# Shaping a minibinder against a Rubrobacteraceae phosphoesterase

This site on a phosphoesterase from Rubrobacteraceae poses a problem of mixed chemistry. An acidic helix and an exposed strand flank a patch of proline and leucine, so a binder has to cover nonpolar surface while finding partners for the charges and backbone groups around it.

The target sequence: MRVVVLADTHLPRRAKRLPEALTPHLEGADAILHAGDLMDLALLDELEDYAPTLAVRGNLDPPDVRLPESRELELAGVRIAMIHDSGRKEGRARRMRRRFPDARVVVFGHSHIPLLEDDGALMLLNPGSPTDRRRQPQHTFALLDLADGEVEARILALP

The starting 65-residue minibinder: MLIKDKDENYEVEITDDKIKIKLKGREYTGVILPDGRIIFEADGEELIFKDIKEFWKFLMRIVRQ

Backbone model:
């Protein structure tokens, strides 16, 4: 099971469209996760044309959007939690273990800073932003490869 | 493919030729035809989707009601 992981797309404010380089990955996805700050619900509809799309609400998403603030999912036997804002860097892993004690993976966004940390029990994943890199050297997204309760993750740069 | 969503309270399991849904305490089983169409039969009614994308959009509309 291949999962494309996005966050902080900020459409249309930061870009009118998703980067074209993202298209082959979306076409190959079995599911798409979006960790919030979509800003336009039309993006959710666009992503659902590629694959089942599961999202959480970010701080810049309209308050009337019907997205949960956090989600707990199981995909291909892997327990995944999603939340837009994981809090400050200090103590993040401890806070996420406390908040989501059953999660193998916590996917988040907000900072636009790509992060992949895995201690074997808890993986922390921020895909960065495909459209709004801020001070990062590259726009990014992530891939999860899930099989039989196992997970591999990669953060990929976009041109 | 298996998706369980604790917060929206649904499950979807897709195998080679079947799709199973748990939604609002009920279970539904559909058949995936070789041409990619999906057929659910329940209570004398038949629902037909042209592909998985059409099915997923329908499900999300129901879940988000």
């Amino acid at each position: 099971m291949r999962v494309v992981v996005l966050a902080d797309t900020h459409l249309p404010r930061r870009a009118k469209r998703l980067p074209e380089a993202l298209t082959p990955h979306l076409e190959g996805a079995d599911a798409i996760l979006h960790a919030g700050d979509l800003m336009d619900l039309a993006l959710l509809d666009e992503l659902e044309d590629y694959a089942p799309t599961l999202a959480v609400r970010g701080n810049l998403d309209p308050p009337d959007v019907r997205l949960p603030e956090s989600r707990e999912l199981e995909l291909a036997g892997v327990r995944i939690a999603m939340i837009h804002d994981s809090g400050r860097k200090e103590g993040r892993a401890r806070r996420m273990r406390r908040r989501f004690p059953d999660a193998r993976v916590v996917v988040f966004g907000h900072s636009h800073i790509p992060l992949l940390e895995d201690d074997g029990a808890l993986m922390l994943l921020n895909p960065g932003s495909p459209t709004d890199r801020r001070r990062q050297p590259q726009h990014t997204f992530a891939l999860l490869d899930l099989a039989d309760g196992e997970v591999e993750a990669r953060i990929l740069a976009l041109p | 493919m298996l998706i369980k969503d604790k917060d929206e309270n649904y499950e979807v399991e897709i195998t080679d030729d079947k799709i199973k849904i748990k939604l609002k305490g009920r279970e539904y089983t559909g058949v995936i035809l070789p041409d990619g169409r999906i057929i659910f039969e329940a209570d004398g009614e038949e629902l037909i989707f042209k592909d998985i994308k059409e099915f997923w959009k329908f499900l999300m509309r129901i879940v988000r009601q």

All structures and changes in binding described here are computed, not measured. Each mutant is built on the best design so far, the template, and compared with it.

## Mutant 1: Asp7→Val and Lys53→Gln

The binder's Asp7, on its first strand, lies against target Arg71 and hydrogen-bonds to the Glu72 backbone. Lys53, on the binder's helix, rests on target Asp49 and Tyr50 and bonds to the Asp49 backbone. Together, these interface substitutions have a neutral influence on predicted binding and are not kept.

Val7 touches target Pro68 and Arg71, while Gln53 bonds to the target backbone at Asp49 and Tyr50. Binder Tyr10 gains a hydrogen bond to target Arg71, but binder Lys6 loses its salt bridge to target Glu72. The gains and losses may simply cancel.

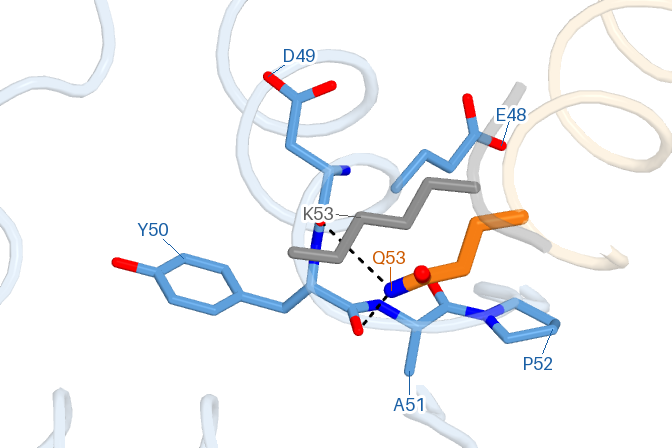
Lys53→Gln beside target Asp49, Tyr50 and Ala51, with the old side chain gray, the new one orange and target residues blue. Dashes in these pictures mark polar contacts in a single prediction; the text goes by what most predictions agree on, which may be fewer bonds.

## Mutant 2: Trp56→Phe

Trp56, on the binder's helix, covers target Glu48, Pro52 and Leu54. Taken on its own, Trp56→Phe appears binding-neutral in the prediction, and the template stands.

Of those partners the smaller ring keeps only Pro52, which binder Ile3 now also reaches. The full bulk of the indole seems dispensable.

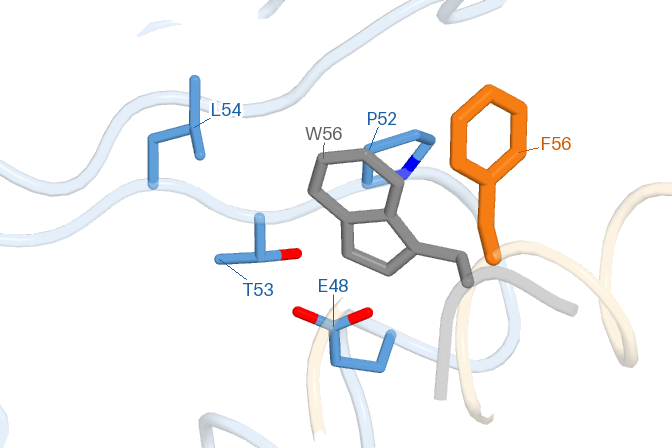
Trp56→Phe beside target Glu48, Pro52 and Leu54.

## Mutant 3: Lys53→Leu, Met60→Phe and Arg64→Gln

Along the binder's helix, Lys53 bonds to the backbone of target Asp49, Met60 grazes target Glu48, and Arg64 pairs with that glutamate while making a backbone hydrogen bond with target Arg66. Predicted affinity after these substitutions is reduced, and they are dropped.

The mutant cannot be placed reliably on the target, so its contacts are unknown. Removing positive charges opposite an acidic helix is a plausible cause, though no single substitution can be blamed.

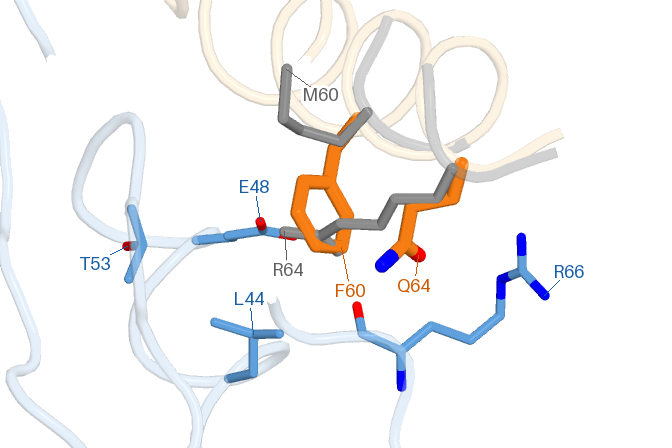
Arg64→Gln and Met60→Phe laid onto the template's pose, near target Leu44, Glu48 and Arg66.

## Mutant 4: Leu2→Tyr, Glu8→Met and Tyr10→Glu

The binder's Leu2 bonds backbone to backbone with target Ala76. Its loop residue Glu8 skims target Pro68 and Arg71, and its second-strand Tyr10 skims target Leu54 and Arg71. With these substitutions, the binder is expected to bind about equally well, so none is adopted.

Glu10 forms a salt bridge with target Arg71 and Met8 settles on target Pro68, but Tyr2 only brushes the target, without the backbone bond. The new contacts may just compensate for looser packing along the binder's first strand.

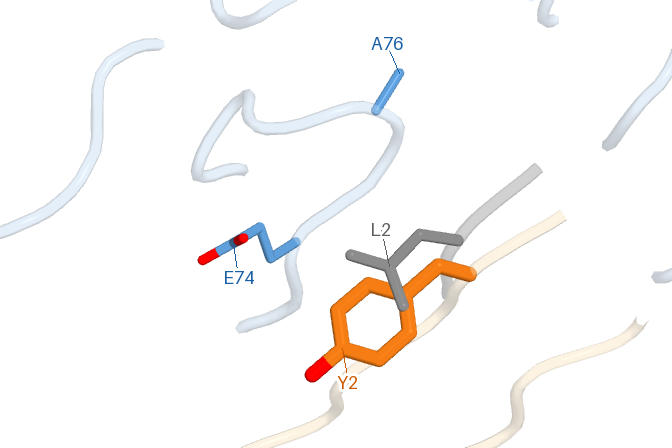
Leu2→Tyr beside target Glu74 and Ala76.

## Mutant 5: Leu2→Lys

Leu2, in the binder's N-terminal loop, holds target Ala76 through its main chain. In the model, Leu2→Lys likely leaves complex formation unaffected, and leucine stays.

Lysine makes the same bond, as one would expect of a contact that does not use the side chain.

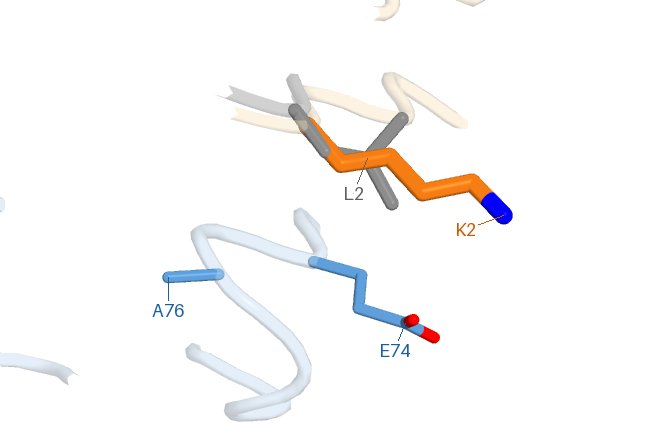
Leu2→Lys beside target Glu74 and Ala76.

## Mutant 6: Ile3→Leu, Asp5→Glu and Trp56→Phe

On the binder's first strand, Ile3 touches target Leu75, while Asp5 pairs with target Arg71 and leans on Leu73. Binder Trp56 covers target Glu48, Pro52 and Leu54. These substitutions within the binding region are predicted to favor binding, and this mutant becomes the template.

Leu3 spans target Leu73 and Leu75, Glu5 keeps the aspartate's partners, and Phe56 sits on target Pro52 and Leu54. Binder Tyr10 now hydrogen-bonds to target Arg71 and binder Lys53 reaches target Ala51, although binder Lys6 lets go of target Glu72. The longer acid may let the strand settle differently while preserving its salt bridge. Phe56 alone is neutral in mutant 2, which points toward the strand substitutions or the combination, but this comparison cannot divide the credit.

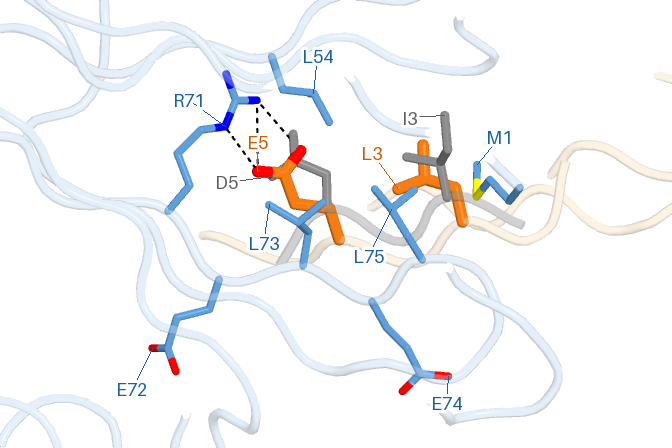
Asp5→Glu and Ile3→Leu beside target Arg71, Leu73 and Leu75.

## Mutant 7: Asp7→Gln

In the new template, binder Asp7 has no persistent partner on the target. By itself, Asp7→Gln appears to favor binding in the prediction, and it is carried forward.

Gln7 lies against target Pro68. A longer, uncharged side chain probably suits the proline ring better than a short carboxylate that is costly to desolvate.

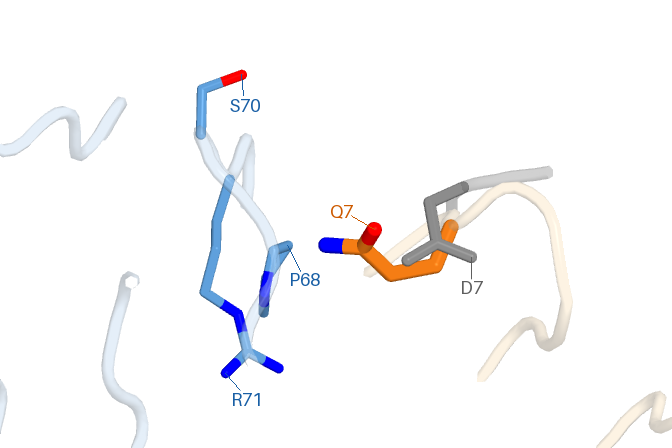
Asp7→Gln beside target Pro68, Ser70 and Arg71.

## Mutant 8: Lys22→Leu

Lys22, on the binder's third strand, makes no lasting contact with the target. Computed affinity after Lys22→Leu is essentially unchanged, and lysine is retained.

Leucine does not engage the target either. A backbone hydrogen bond between binder Gln65 and target Arg66 disappears, apparently at little cost.

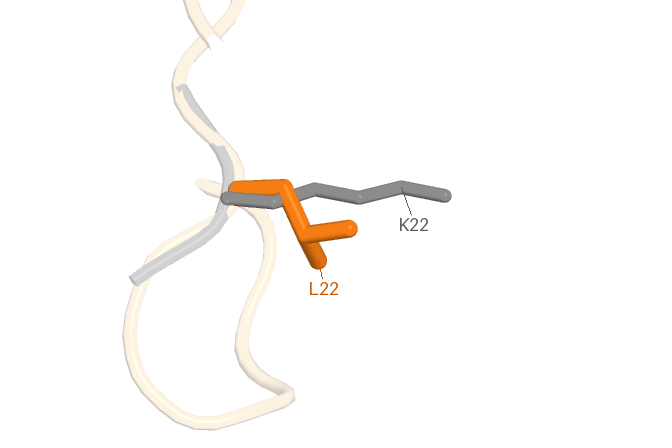
Lys22→Leu, with no target residue near enough to draw.

## Mutant 9: Leu2→Gln

Binder Leu2 still makes its main-chain bond to target Ala76. If it becomes glutamine, the binder is predicted to bind equally well, so the template stands.

The bond survives, again suggesting that the backbone does the work here.

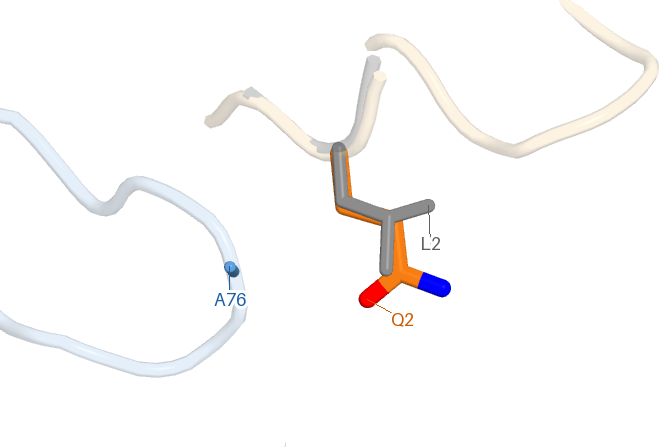
Leu2→Gln beside target Ala76.

## Mutant 10: Leu2→Gln and Phe58→Trp

The same substitution next to target Ala76 now comes with one at Phe58, a residue of the binder's helix that has no stable target contact. The pair likely favors complex formation, according to the model, and both enter the template.

Gln2 keeps the backbone bond, Trp58 stays off the target, and binder Leu3 and Lys4 lose their packing against target Leu73 and Glu74, respectively. These contacts do not explain the gain. Since Gln2 alone is neutral on the same template, Trp58 is implicated, by itself or with Gln2, perhaps through how the helix sits within the binder.

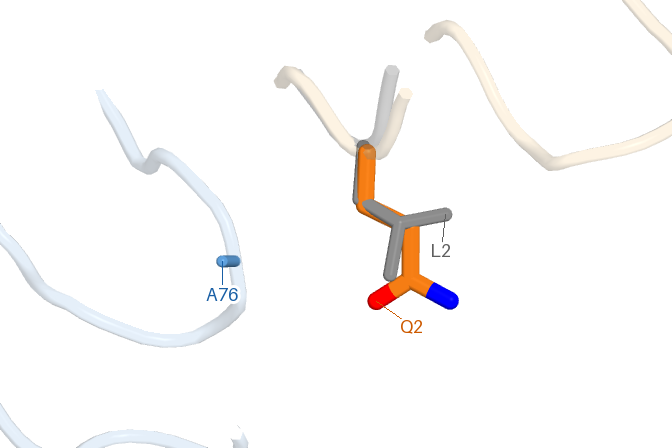
The Leu2→Gln substitution of this mutant beside target Ala76.

## Mutant 11: Val12→Ile, Ile21→Val and Tyr28→His

These residues lie on the binder's second, third and fourth strands, and none engages the target. Replacing them has a neutral influence on modelled binding, and the substitutions are set aside.

The new side chains also stay clear of the interface. Binder Leu3 and Lys4 recover their packing on target Leu73 and Glu74, which suggests that those contacts come and go with little consequence.

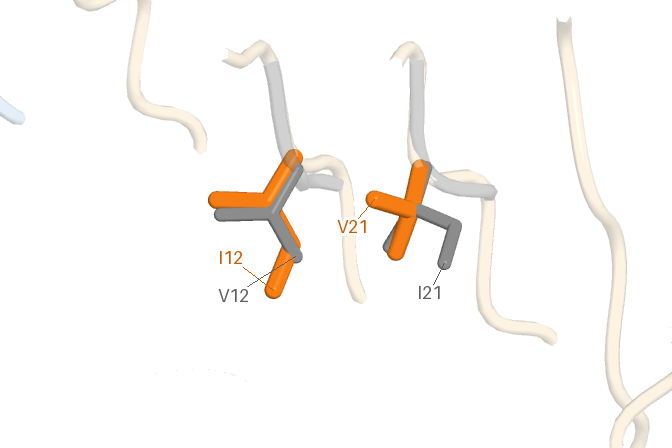
Val12→Ile and Ile21→Val, with no target residue in drawing range.

## Mutant 12: Lys22→Leu and Leu23→Phe

Neither of these neighbors on the binder's third strand has a regular partner on the target. Taken together, the substitutions appear binding-neutral in the prediction and are not kept.

Binder Leu3 regains target Leu73, but neither new side chain joins the interface, so the added hydrophobicity presumably has no target surface to bury.

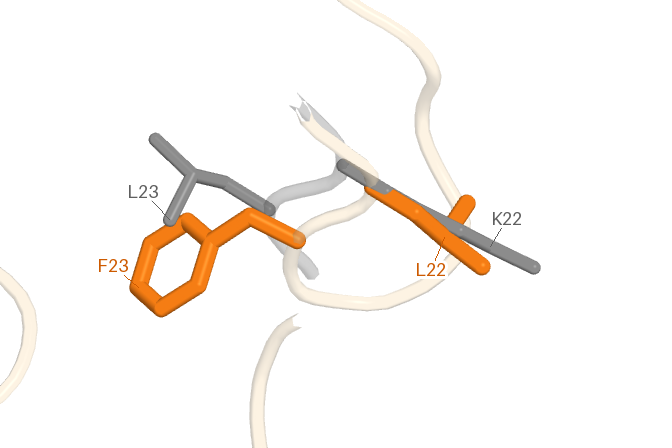
Lys22→Leu and Leu23→Phe, with no target residue close enough to show.

## Mutant 13: Phe56→Asp

The binder's Phe56 rests on target Pro52 and Leu54. Predicted affinity after Phe56→Asp is sharply reduced, and phenylalanine stays.

No trustworthy bound arrangement emerges. Aspartate probably both strips away the ring's packing and forces a charge against nonpolar surface, close to target Glu48. That would fit tryptophan and phenylalanine both being accepted here.

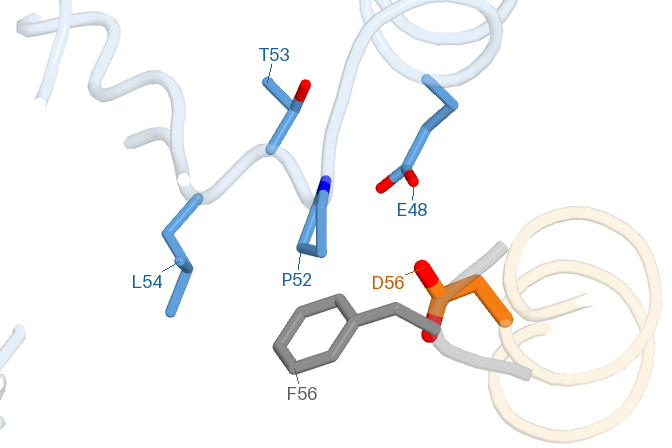
Phe56→Asp beside target Glu48, Pro52 and Leu54.

## Mutant 14: Glu5→Asp

Binder Glu5 pairs with target Arg71 and lies on Leu73. If the original aspartate is restored, the binder is predicted to bind far worse, so glutamate is retained.

Asp5 keeps the same partners, and binder Lys6 even recovers its backbone bond to target Glu72. However, binder Tyr10 loses its hydrogen bond to target Arg71, while binder Met1 and Lys53 come off target Pro52 and Ala51, respectively. This partly reverses the rearrangement in mutant 6. With one methylene fewer, the acid may hold its salt bridge only by shifting the binder into a less favorable position.

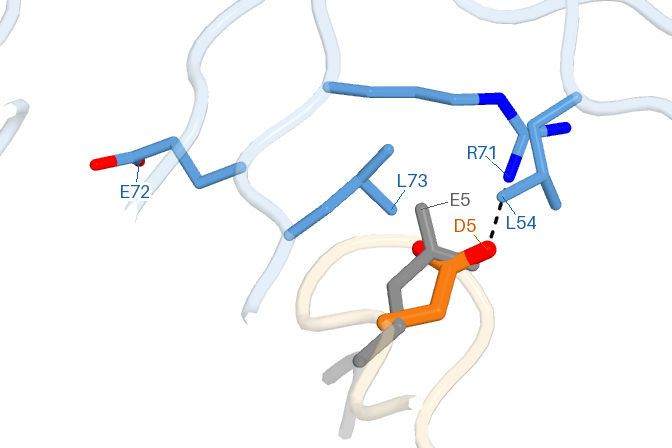
Glu5→Asp beside target Arg71, Glu72 and Leu73.

## Mutant 15: Ile48→Val

The binder's Ile48 sits on its sixth strand, outside the interface. As modelled, Ile48→Val likely leaves complex formation unaffected, and the template is unchanged.

Valine also makes no sustained target contact, and the fold seems to tolerate the missing methyl group.

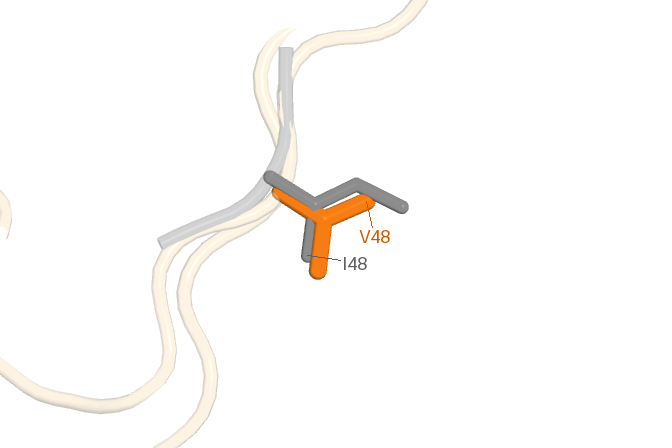
Binder Ile48→Val, with no target residue near enough to draw.

## Mutant 16: Tyr10→Phe, Phe56→Arg and Arg64→Glu

Binder Tyr10 hydrogen-bonds to target Arg71, Phe56 covers target Pro52 and Leu54, and Arg64 engages target Leu44, Glu48 and Arg66. These substitutions in the binding region are predicted to disfavor binding strongly, and they are discarded.

The model finds no dependable pose, so any explanation rests on chemistry. Phe10 lacks the hydrogen-bonding hydroxyl, Arg56 puts a charge on the nonpolar patch, and Glu64 faces target Glu48 with like charge. Their separate costs are unknown.

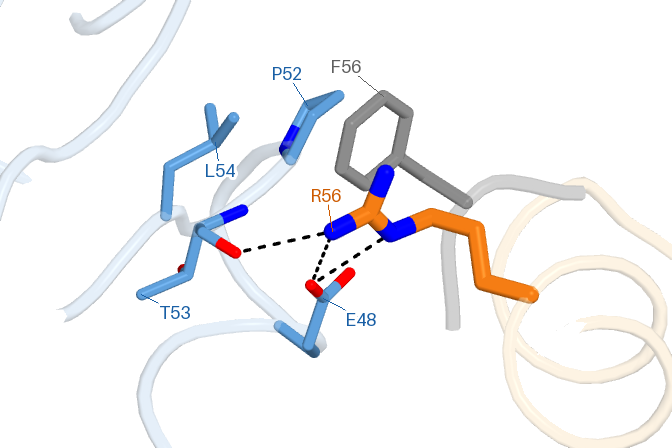
Phe56→Arg beside target Glu48, Pro52 and Leu54.

## What this target wants from a binder

The best design is mutant 10, predicted to bind far better than the start and with a confidently modelled interface. It carries Leu2→Gln, Ile3→Leu, Asp5→Glu, Asp7→Gln, Trp56→Phe and Phe58→Trp.

Its sequence: MQLKEKQENYEVEITDDKIKIKLKGREYTGVILPDGRIIFEADGEELIFKDIKEFFKWLMRIVRQ

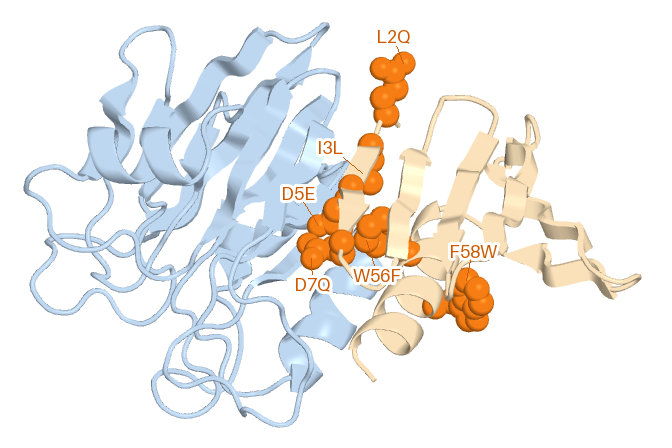
The final complex, with the target pale blue, the binder pale orange and side chains that differ from the start as orange spheres.

Along the target's exposed strand, the predictions favor backbone bonds from binder positions 2 and 4 to Ala76 and Glu74, with an aliphatic residue at 3 against target Leu75. Position 2 accepts varied side chains. Position 5 prefers glutamate to aspartate opposite target Arg71, which binder Tyr10 also engages. Glutamine is favored over aspartate at 7, although its contact with target Pro68 is not a steady feature of the final interface.

On the binder's helix, the predictions favor an aromatic ring at 56 over target Pro52 and Leu54, and apparently tryptophan at 58, acting indirectly. Binder Lys53, Lys57 and Arg64 complement the acidic surface at target Glu48 and Asp49, though none is tested alone and glutamine at 53 is tolerated in one pairing. Substitutions in the outlying strands bring no predicted gain. The things to avoid are a shorter acid at 5, a charge at 56 and, less certainly, the loss of positive charge facing the target's acidic helix.